Q: The target is a rhodanese-like domain-containing protein from Actinomycetota, and the binder is an antibody Fv.

Target: MTDWEHPADAATAAGYFSARLACETDCADVAVARADPDLGGRLVVIDARSADAYAAGHLPGAVRLPEPTVESLAAFGDDALLVTYCWGPHCNGATKLASRIAALGFGVREMLGGVWGWQQEGFELETQS

Starting design: VH: EVQLQESGPSLVKPSQTLSLTCSVTGDSVSSHQRSWIRKFPGNKLEYMGYINKHEVLFYHPSLKSRISITRDTSKNQYYLQLNSVTTEDTATYYCASEWHGVWGAGTTVTVSS VL: DIVLTQSPATLSVTPGDSVSLSCRASQSVNRRLHWYQQKSHESPRLLIKYATSLASGIPSRFSGSGSGTDFTLSINSVETEDFGMYFCQQRYPEPSTFGGGTKLEIK

Modelled complex:
Amino acid sequence: MTDWEHPADAATAAGYFSARLACETDCADVAVARADPDLGGRLVVIDARSADAYAAGHLPGAVRLPEPTVESLAAFGDDALLVTYCWGPHCNGATKLASRIAALGFGVREMLGGVWGWQQEGFELETQS
Amino acid sequence: EVQLQESGPSLVKPSQTLSLTCSVTGDSVSSHQRSWIRKFPGNKLEYMGYINKHEVLFYHPSLKSRISITRDTSKNQYYLQLNSVTTEDTATYYCASEWHGVWGAGTTVTVSS
Amino acid sequence: DIVLTQSPATLSVTPGDSVSLSCRASQSVNRRLHWYQQKSHESPRLLIKYATSLASGIPSRFSGSGSGTDFTLSINSVETEDFGMYFCQQRYPEPSTFGGGTKLEIK
């Protein structure tokens, strides 16, 4: 149960939420970045779901990278902006994938909301990469 | 301002090793991905490979048995070595930093007896 | 390997004309396509990155468009310094490949 009387102190909370902003993004911001003439080409949206889920519908231009390696990540180029996503709030696959990518030395963000959030914003999926 | 300059022999005999140097100025050679690209007679370009900041290598599959890319941070240089050359390796060789969009002027290497 | 097909092979124009150069990929490269200019005896010069982003220091008369398989480089009001070769390059998947080029020459 939440201990409403004892929240984290302000300094701790500020640090935590700043780190979240650096490591996370949302569906609307990804959609804006995809459409941006300067950012859109740099964006690499990585689907953390199964091959079957990907085939049934994924974010436009998304790729699967179930086994990230330094080589597979380097192939996207020095200026790539990596973003992971999964099904939605109940799926930690995107967090696990982002953790592995970061451990390999690459910058990454997780898109909050996953496929569910993307569709709630009214954005389309694609069925062919 | 990042600049790249190729250096090395202009003539290499068949079966020998082609060795080229790229000198980098305006940036540390280890800061970004550094690549080698060649242009054949007839203007066809081939991406030969790269070394990135973590020393991860990529080599074009057709060259993988013969190519080596290395770097030396103390000299701020990176290198191409291509073994067992034939006349089909005659080309202009470029070093490039794709992050910066900068290529060297190129060096023409002829493979001939 | 992804094949990039550029057309036309040669384009003859008078300074002041506006032109479009085509690059077609054999499969989708998303927006991972770059355009270069190369004049005789010079190094290639990056013009456009990621299909649409103008590279630093490039005049605004250059622009790029397209996504997927069909890409266009446009030059509005060609100037005398624009004559030369133009290449497209795709970055991913590996290996990176280049188009055969379009020569822009004075009529």
């Amino acid at each position: 149960m939440t201990d409403w009387e004892h929240p984290a102190d302000a300094a701790t909370a500020a640090g935590y939420f700043s780190a979240r902003l650096a490591c996370e993004t949302d569906c609307a911001d990804v959609a804006v970045a995809r459409a941006d003439p300067d950012l859109g080409g740099r964006l690499v949206v990585i689907d953390a779901r199964s091959a079957d889920a990907y085939a049934a519908g994924h974010l436009p231009g998304a790729v699967r990278l179930p086994e990230p390696t330094v080589e597979s990540l380097a192939a996207f180029g020095d200026d790539a902006l990596l973003v992971t996503y999964c099904w939605g709030p109940h799926c930690n696959g995107a967090t696990k994938l982002a953790s592995r990518i970061a451990a390999l030395g690459f910058g990454v963000r997780e898109m909050l909301g996953g496929v569910w959030g993307w569709q709630q914003e009214g954005f389309e999926l694609e069925t062919q990469s | 301002e990042v600049q790249l300059q190729e250096s090395g022999p202009s003539l290499v005999k068949p079966s020998q090793t082609l060795s080229l140097t790229c000198s980098v100025t305006g940036d540390s050679v280890s800061s970004h991905q550094r690549s080698w690209i060649r242009k054949f007679p007839g203007n066809k370009l081939e991406y030969m490979g790269y070394i990135n900041k973590h020393e991860v290598l990529f080599y074009h599959p057709s060259l993988k048995s013969r190519i080596s890319i290395t770097r030396d941070t103390s000299k701020n240089q990176y290198y191409l070595q291509l073994n067992s050359v034939t006349t089909e390796d005659t080309a202009t060789y470029y070093c490039a930093s794709e992050w910066h969009g900068v290529w060297g002027a190129g060096t023409t290497v002829t493979v001939s007896s | 390997d992804i094949v990039l097909t550029q057309s036309p092979a040669t384009l003859s124009v008078t300074p002041g004309d506006s032109v479009s150069l085509s690059c077609r990929a054999s499969q989708s490269v998303n927006r991972r396509l770059h355009w270069y200019q190369q004049k005789s005896h010079e190094s290639p010069r990056l013009l456009i990155k990621y299909a649409t982003s103008l590279a630093s220091g490039i005049p605004s008369r250059f622009s790029g468009s397209g996504s997927g398989t069909d890409f266009t480089l446009s030059i509005n009001s060609v100037e005398t310094e624009d004559f030369g070769m133009y290449f497209c390059q795709q970055r991913y998947p590996e290996p990176s490949t280049f188009g055969g080029g379009t020569k822009l020459e004075i009529k």

How does the design sit?

A: H: and L: mark the binder's heavy and light chains, each numbered sequentially, and target residues have no prefix. The light chain lies along R34 to R42 and reaches A75, F76 and D79. The heavy chain meets V70, E71, D78 and D79. All structures and binding effects here are computed and untested by experiment.

Q: L:R31 hydrogen-bonds to the backbone of R34, D36 and P37 and rests on G40. L:Y50 lies against G41, R42 and D79, hydrogen-bonding to D79. True or false: L:R31→S with L:Y50→T boosts predicted affinity.

A: False; it falls sharply, and no reliable pose emerges. Both short side chains probably fail to reach the old partners, though their effects cannot be separated.

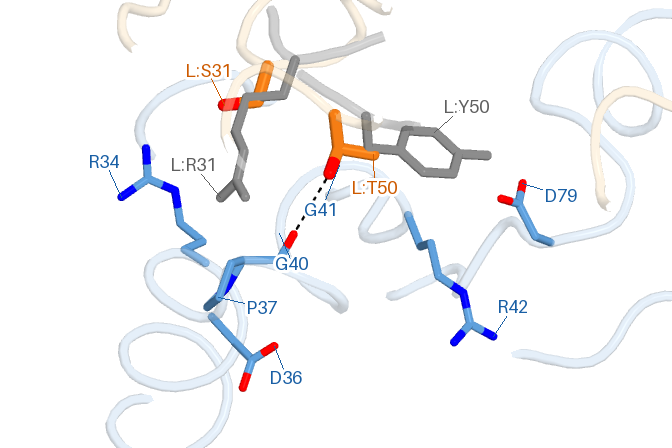
L:R31→S and L:Y50→T near R34, P37, G41 and D79, with old side chains gray, new ones orange and target residues blue. Only one of the repeated predictions is pictured each time, with dashes for its possible hydrogen bonds; a bond that most other predictions lack is treated as absent in the text.

Q: H:W99 packs against D78 and D79. Is the H:W99→R variant modelled as tighter or looser?

A: Neither; it about matches the start. Arginine keeps contact with D79 but approaches the positive R42, so attraction and repulsion may cancel.

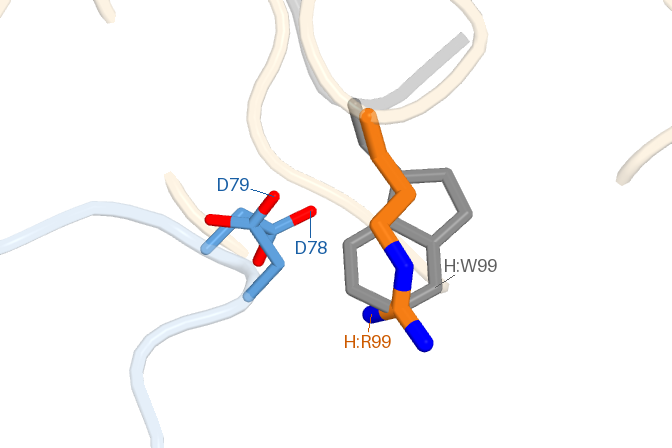
H:W99→R beside D78 and D79.

Q: Is L:R31→I alone, at the residue bonded to the backbone of R34, D36 and P37, a predicted improvement?

A: No, a large step backward, with no dependable pose. Exposed backbone likely calls for a long side chain with a hydrogen-bonding tip, which isoleucine lacks.

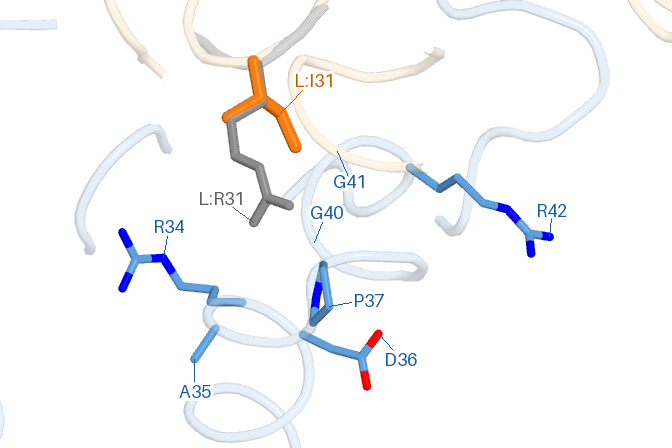
L:R31→I, laid onto the earlier design's pose, near R34, D36, P37 and G40.

Q: L:Y50 bonds to D79, and L:Y92 covers A75 and F76. Does L:Y50→H with L:Y92→I cost any predicted binding?

A: Yes, a great deal, and the model cannot place the binder with confidence. Losing two broad tyrosine rings may leave too little packing, but either replacement could be responsible.

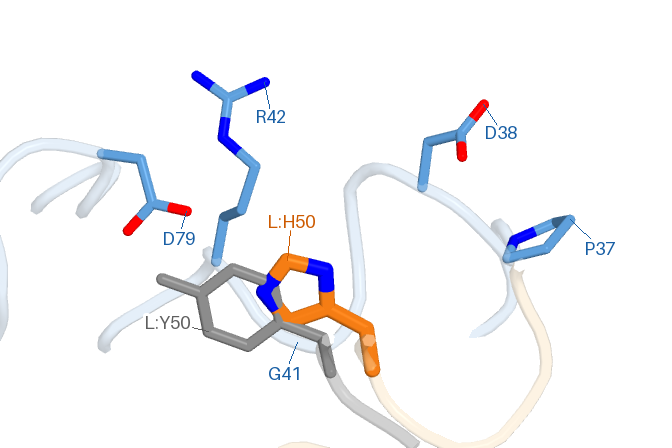
L:Y50→H near G41, R42 and D79.

Q: H:N52 only grazes A74. Would you expect H:N52→W to destabilise the complex?

A: No, the complex is likely stabilised, and this becomes the working design. Tryptophan packs against A74, D78 and F106, apparently filling space that asparagine leaves open. H:H32 also gains contact with D78, while H:Q33 meets G77 and bonds to the A74 backbone.

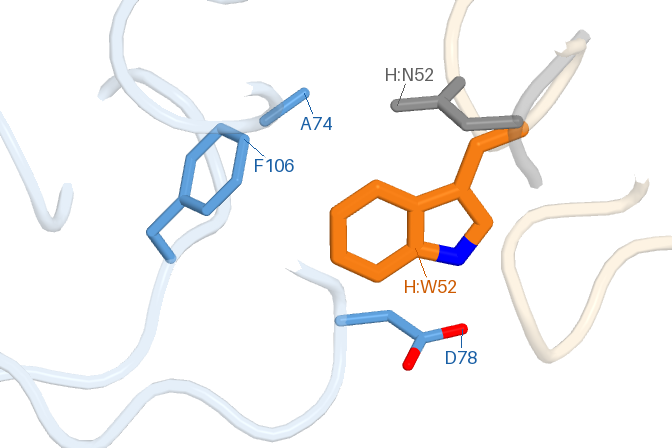
H:N52→W among A74, D78 and F106.

Q: L:S53 sits against D38 and hydrogen-bonds to it. True or false: L:S53→I raises predicted affinity.

A: False; it drops steeply. Isoleucine touches P37 and D38 but cannot make that bond, and L:R31 and L:T52 lose backbone bonds to the same loop. This spot seems to need a small polar side chain.

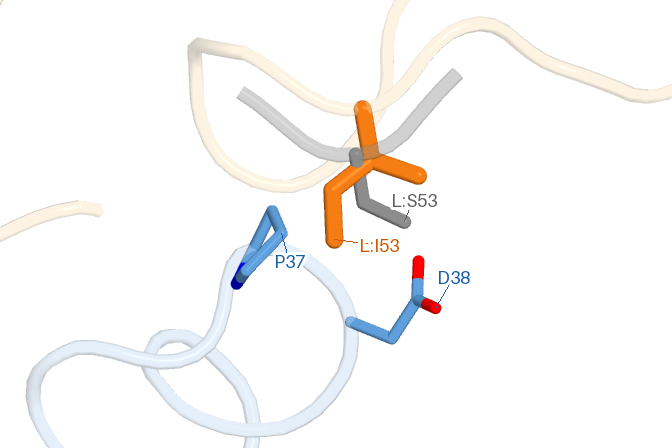
L:S53→I beside P37 and D38.

Q: H:L57 rests on V70, and L:R32 skims G41, L43, V44 and F76. Is H:L57→W with L:R32→W modelled as tighter or looser?

A: Much looser, without a trustworthy pose. One or both bulky rings may not fit, though no contacts are available to show it.

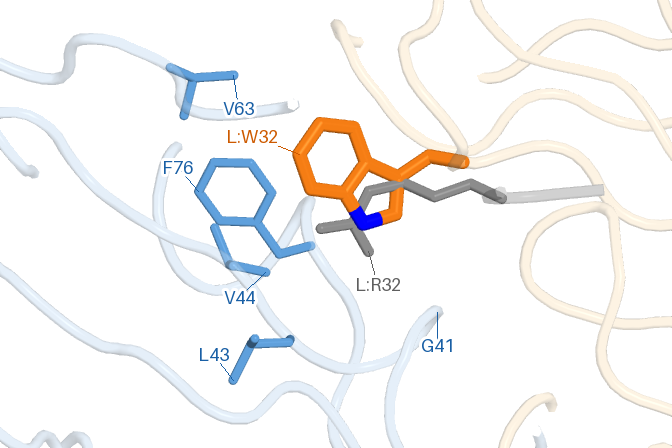
L:R32→W near G41, L43, V44 and F76.

Q: L:S53 bonds to D38, and L:E94 leans on A75. Is L:S53→L with L:E94→A predicted to improve on the working design?

A: No, it is far worse, and no convincing pose forms. Leucine, like isoleucine, cannot bond to D38, which may be enough to explain it. The alanine's share is unknown.

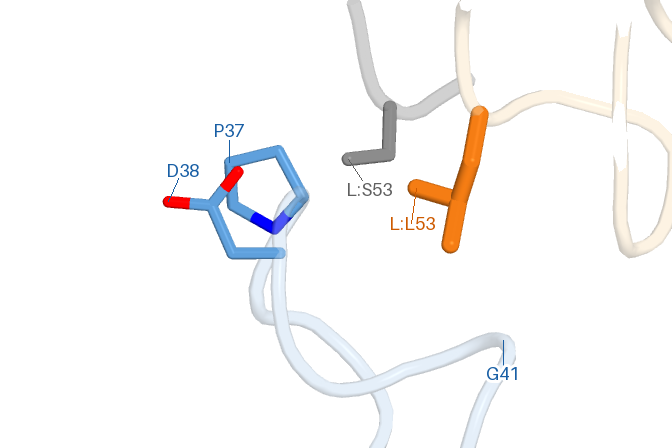
L:S53→L near P37, D38 and G41.

Q: H:Y50 packs against A74, while L:R31 holds the backbone of R34, D36 and P37 and covers G40 and G41. Does H:Y50→M with L:R31→Y cost modelled binding?

A: Yes, heavily. Neither new residue keeps a stable contact, and the binder shifts, moving H:W99 from D78 and D79 to F76 and G77. A rigid ring may suit L:31 poorly, though the methionine could contribute.

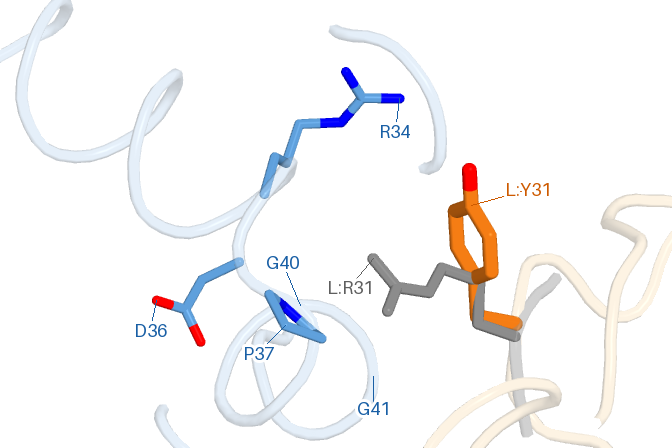
L:R31→Y near R34, D36, P37 and G40.

Q: L:Y50 spans G41, R42 and D79, and L:Y92 lies on A75 and F76. Would you expect L:Y50→D with L:Y92→R to destabilise the complex?

A: Yes, it is likely destabilised. Aspartate still touches G41 but puts a negative charge beside D79 in place of a hydrogen bond. Arginine keeps F76 and loses A75. Both repulsion and thinner packing are plausible causes.

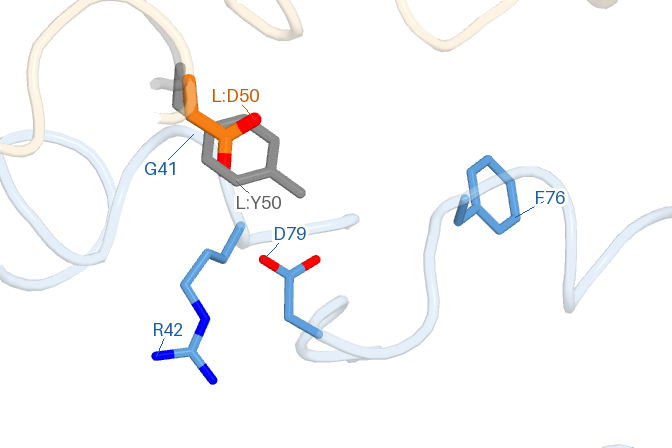
L:Y50→D near G41, R42 and D79.

Q: L:T52 bonds to the P37 backbone, and L:E94 packs against A75. True or false: L:T52→R with L:E94→V boosts predicted affinity.

A: True, and both enter the working design. The new residues only brush P37 and A75, so their contacts do not explain the gain. Elsewhere H:H100 gains a bond to D78, and H:W99 trades D79 for G77. A more positive binder may suit this aspartate-rich surface.

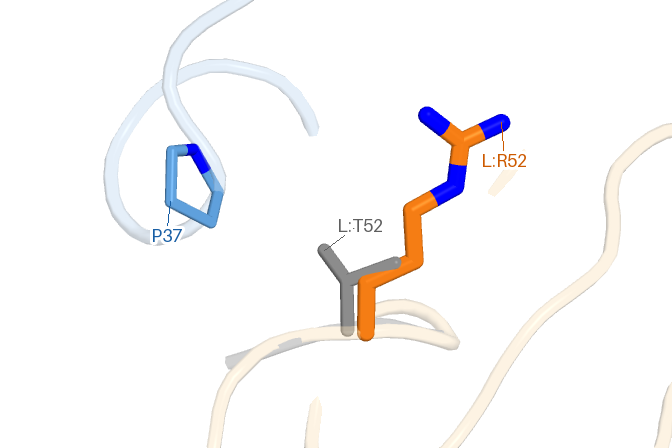
L:T52→R beside P37.

Q: H:Y50 now lightly touches E71, A74 and A75, and L:S53 still bonds to D38. Is H:Y50→G with L:S53→G modelled as tighter or looser?

A: Far looser. The heavy-chain glycine has no lasting contact, the light-chain one merely grazes P37, and H:K53 loses F106. Smallness alone may not suffice at L:53 without the hydroxyl, but removing the tyrosine ring could matter too.

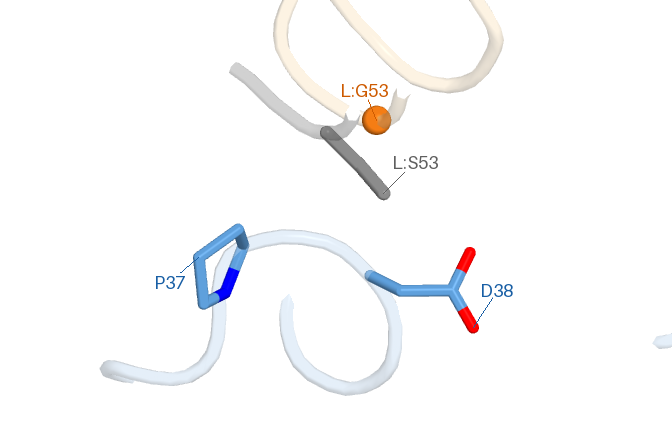
L:S53→G beside P37 and D38.

Q: H:W52 packs against A74, D78 and F106. L:R31 bonds to the D36 and P37 backbone and covers G40 and G41. Is H:W52→N with L:R31→Q a predicted improvement?

A: No, a step backward. Asparagine hardly reaches A74, and H:Q33 loses contacts with A74, G77 and D78. Glutamine bonds to the R34 backbone and rests on G40. Given tryptophan's earlier gain, its removal is the likelier cause.

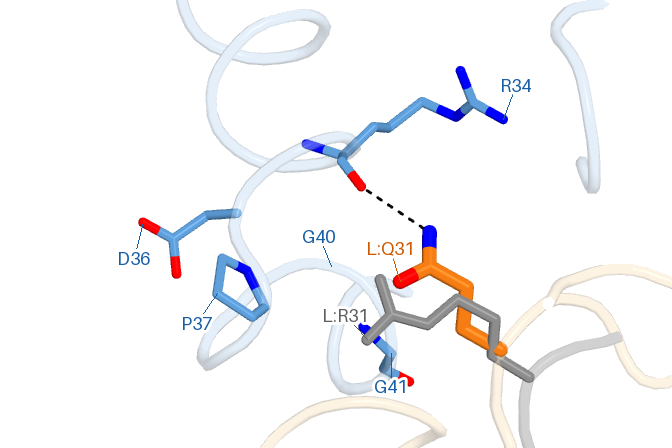
L:R31→Q near R34, D36, P37 and G40.

Q: H:K53 bonds to the G105 backbone and lies along F106. Does H:K53→W cost any predicted binding?

A: Yes, a lot, leaving no reliable pose. Lysine's flexible stem and amine tip probably serve F106 and G105 together in a way a bulky ring cannot.

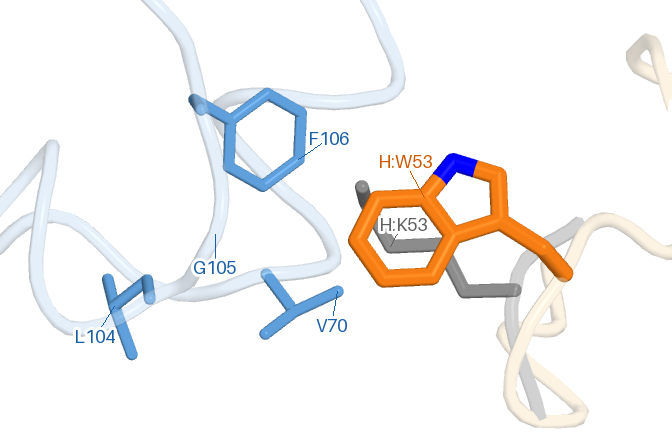
H:K53→W near V70, G105 and F106.

Q: H:W99 now rests on G77, and L:R31 holds D36, P37, G40 and G41. Would you expect H:W99→R with L:R31→Q to destabilise the complex?

A: No, it is likely stabilised, and both join the working design. Arginine bonds to the D78 backbone and packs against D78 and D79, although it is near R42 and H:H100 loses D78. Glutamine covers G40 and G41, and L:R52 gains a bond to the A35 backbone. The arginine alone is about neutral in the starting design, so the gain may depend on the pairing or the intervening replacements.

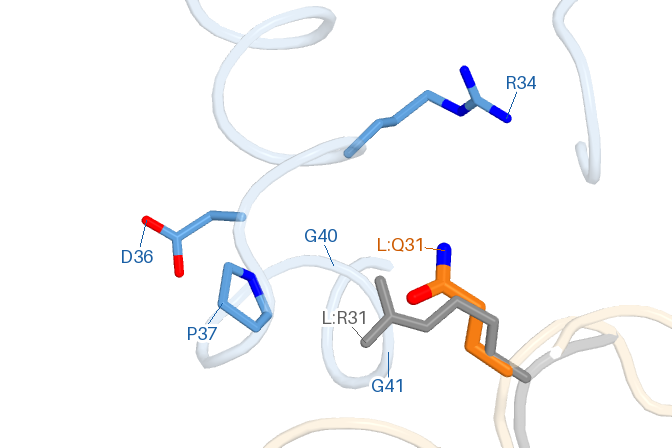
L:R31→Q near R34, D36, P37 and G40.

Q: L:Y50 still spans G41, R42 and D79, and L:R91 forms a salt bridge with D79. True or false: L:Y50→L with L:R91→Y raises predicted affinity.

A: False; it falls sharply. Leucine keeps only G41, and the new tyrosine just skims G41, A75 and F76. D79 loses both light-chain partners, and a new salt bridge from H:R99 apparently cannot compensate.

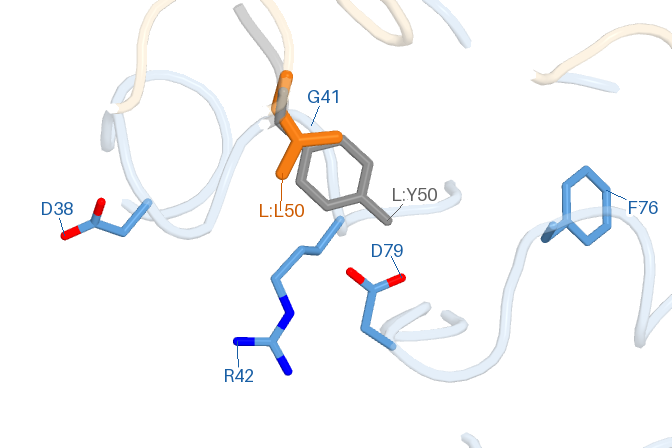
L:Y50→L near G41, R42 and D79.

Q: L:R52 bonds to the A35 and D36 backbone and lies on P37, while L:V94 packs against A75. Is L:R52→T with L:V94→L modelled as tighter or looser?

A: Neither; it roughly matches the working design, which stays. Threonine only grazes P37, and leucine keeps A75. New bonds from H:Y50 and L:R91 to the A74 and A75 backbone may offset those lost, so L:R52 seems dispensable here.

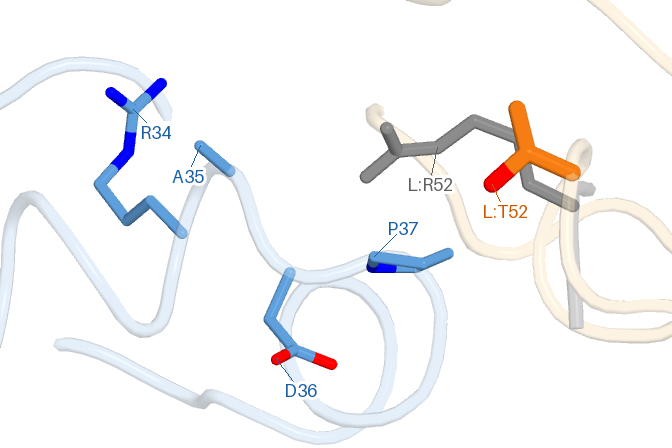
L:R52→T near A35, D36 and P37.

Q: Which design is best overall?

A: The one carrying H:N52→W, H:W99→R, L:R31→Q, L:T52→R and L:E94→V. It is predicted to bind far better than the start, with a confidently modelled interface.

Final design: VH: EVQLQESGPSLVKPSQTLSLTCSVTGDSVSSHQRSWIRKFPGNKLEYMGYIWKHEVLFYHPSLKSRISITRDTSKNQYYLQLNSVTTEDTATYYCASERHGVWGAGTTVTVSS VL: DIVLTQSPATLSVTPGDSVSLSCRASQSVNQRLHWYQQKSHESPRLLIKYARSLASGIPSRFSGSGSGTDFTLSINSVETEDFGMYFCQQRYPVPSTFGGGTKLEIK

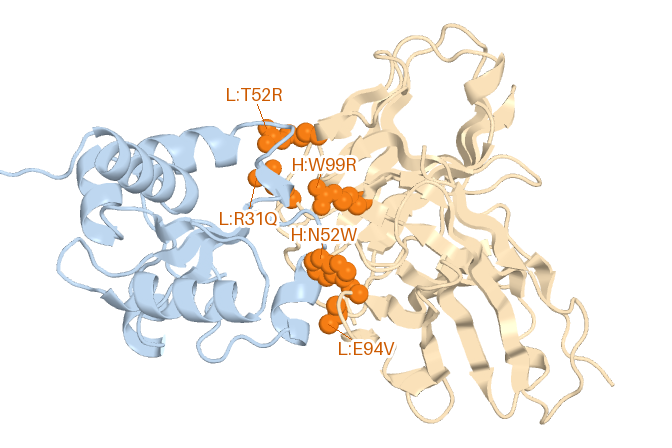
The whole final complex, with the target pale blue, the binder pale orange and side chains that differ from the start as orange spheres.

Q: What does this target want from a binder?

A: The predictions favor a large aromatic at H:52 across A74, D78 and F106, with lysine at H:53 reaching G105. Around D78 and D79 they favor hydrogen-bond donors and positive charge: H:Q33, L:Y50, L:R91 and, in the final context, H:R99. D38 suits the small hydroxyl of L:S53, and L:31 suits a long polar side chain, arginine or glutamine, over G40 and G41. L:Y92 covers A75 and F76, while L:52 and L:94 appear more permissive, with valine or leucine fitting beside A75.

The clearest things to avoid are isoleucine at L:31 or L:53 and tryptophan at H:53. Paired replacements also argue, less directly, against an acid beside D79, giving up the tyrosines at H:50, L:50 or L:92, and adding tryptophans at H:57 and L:32 together.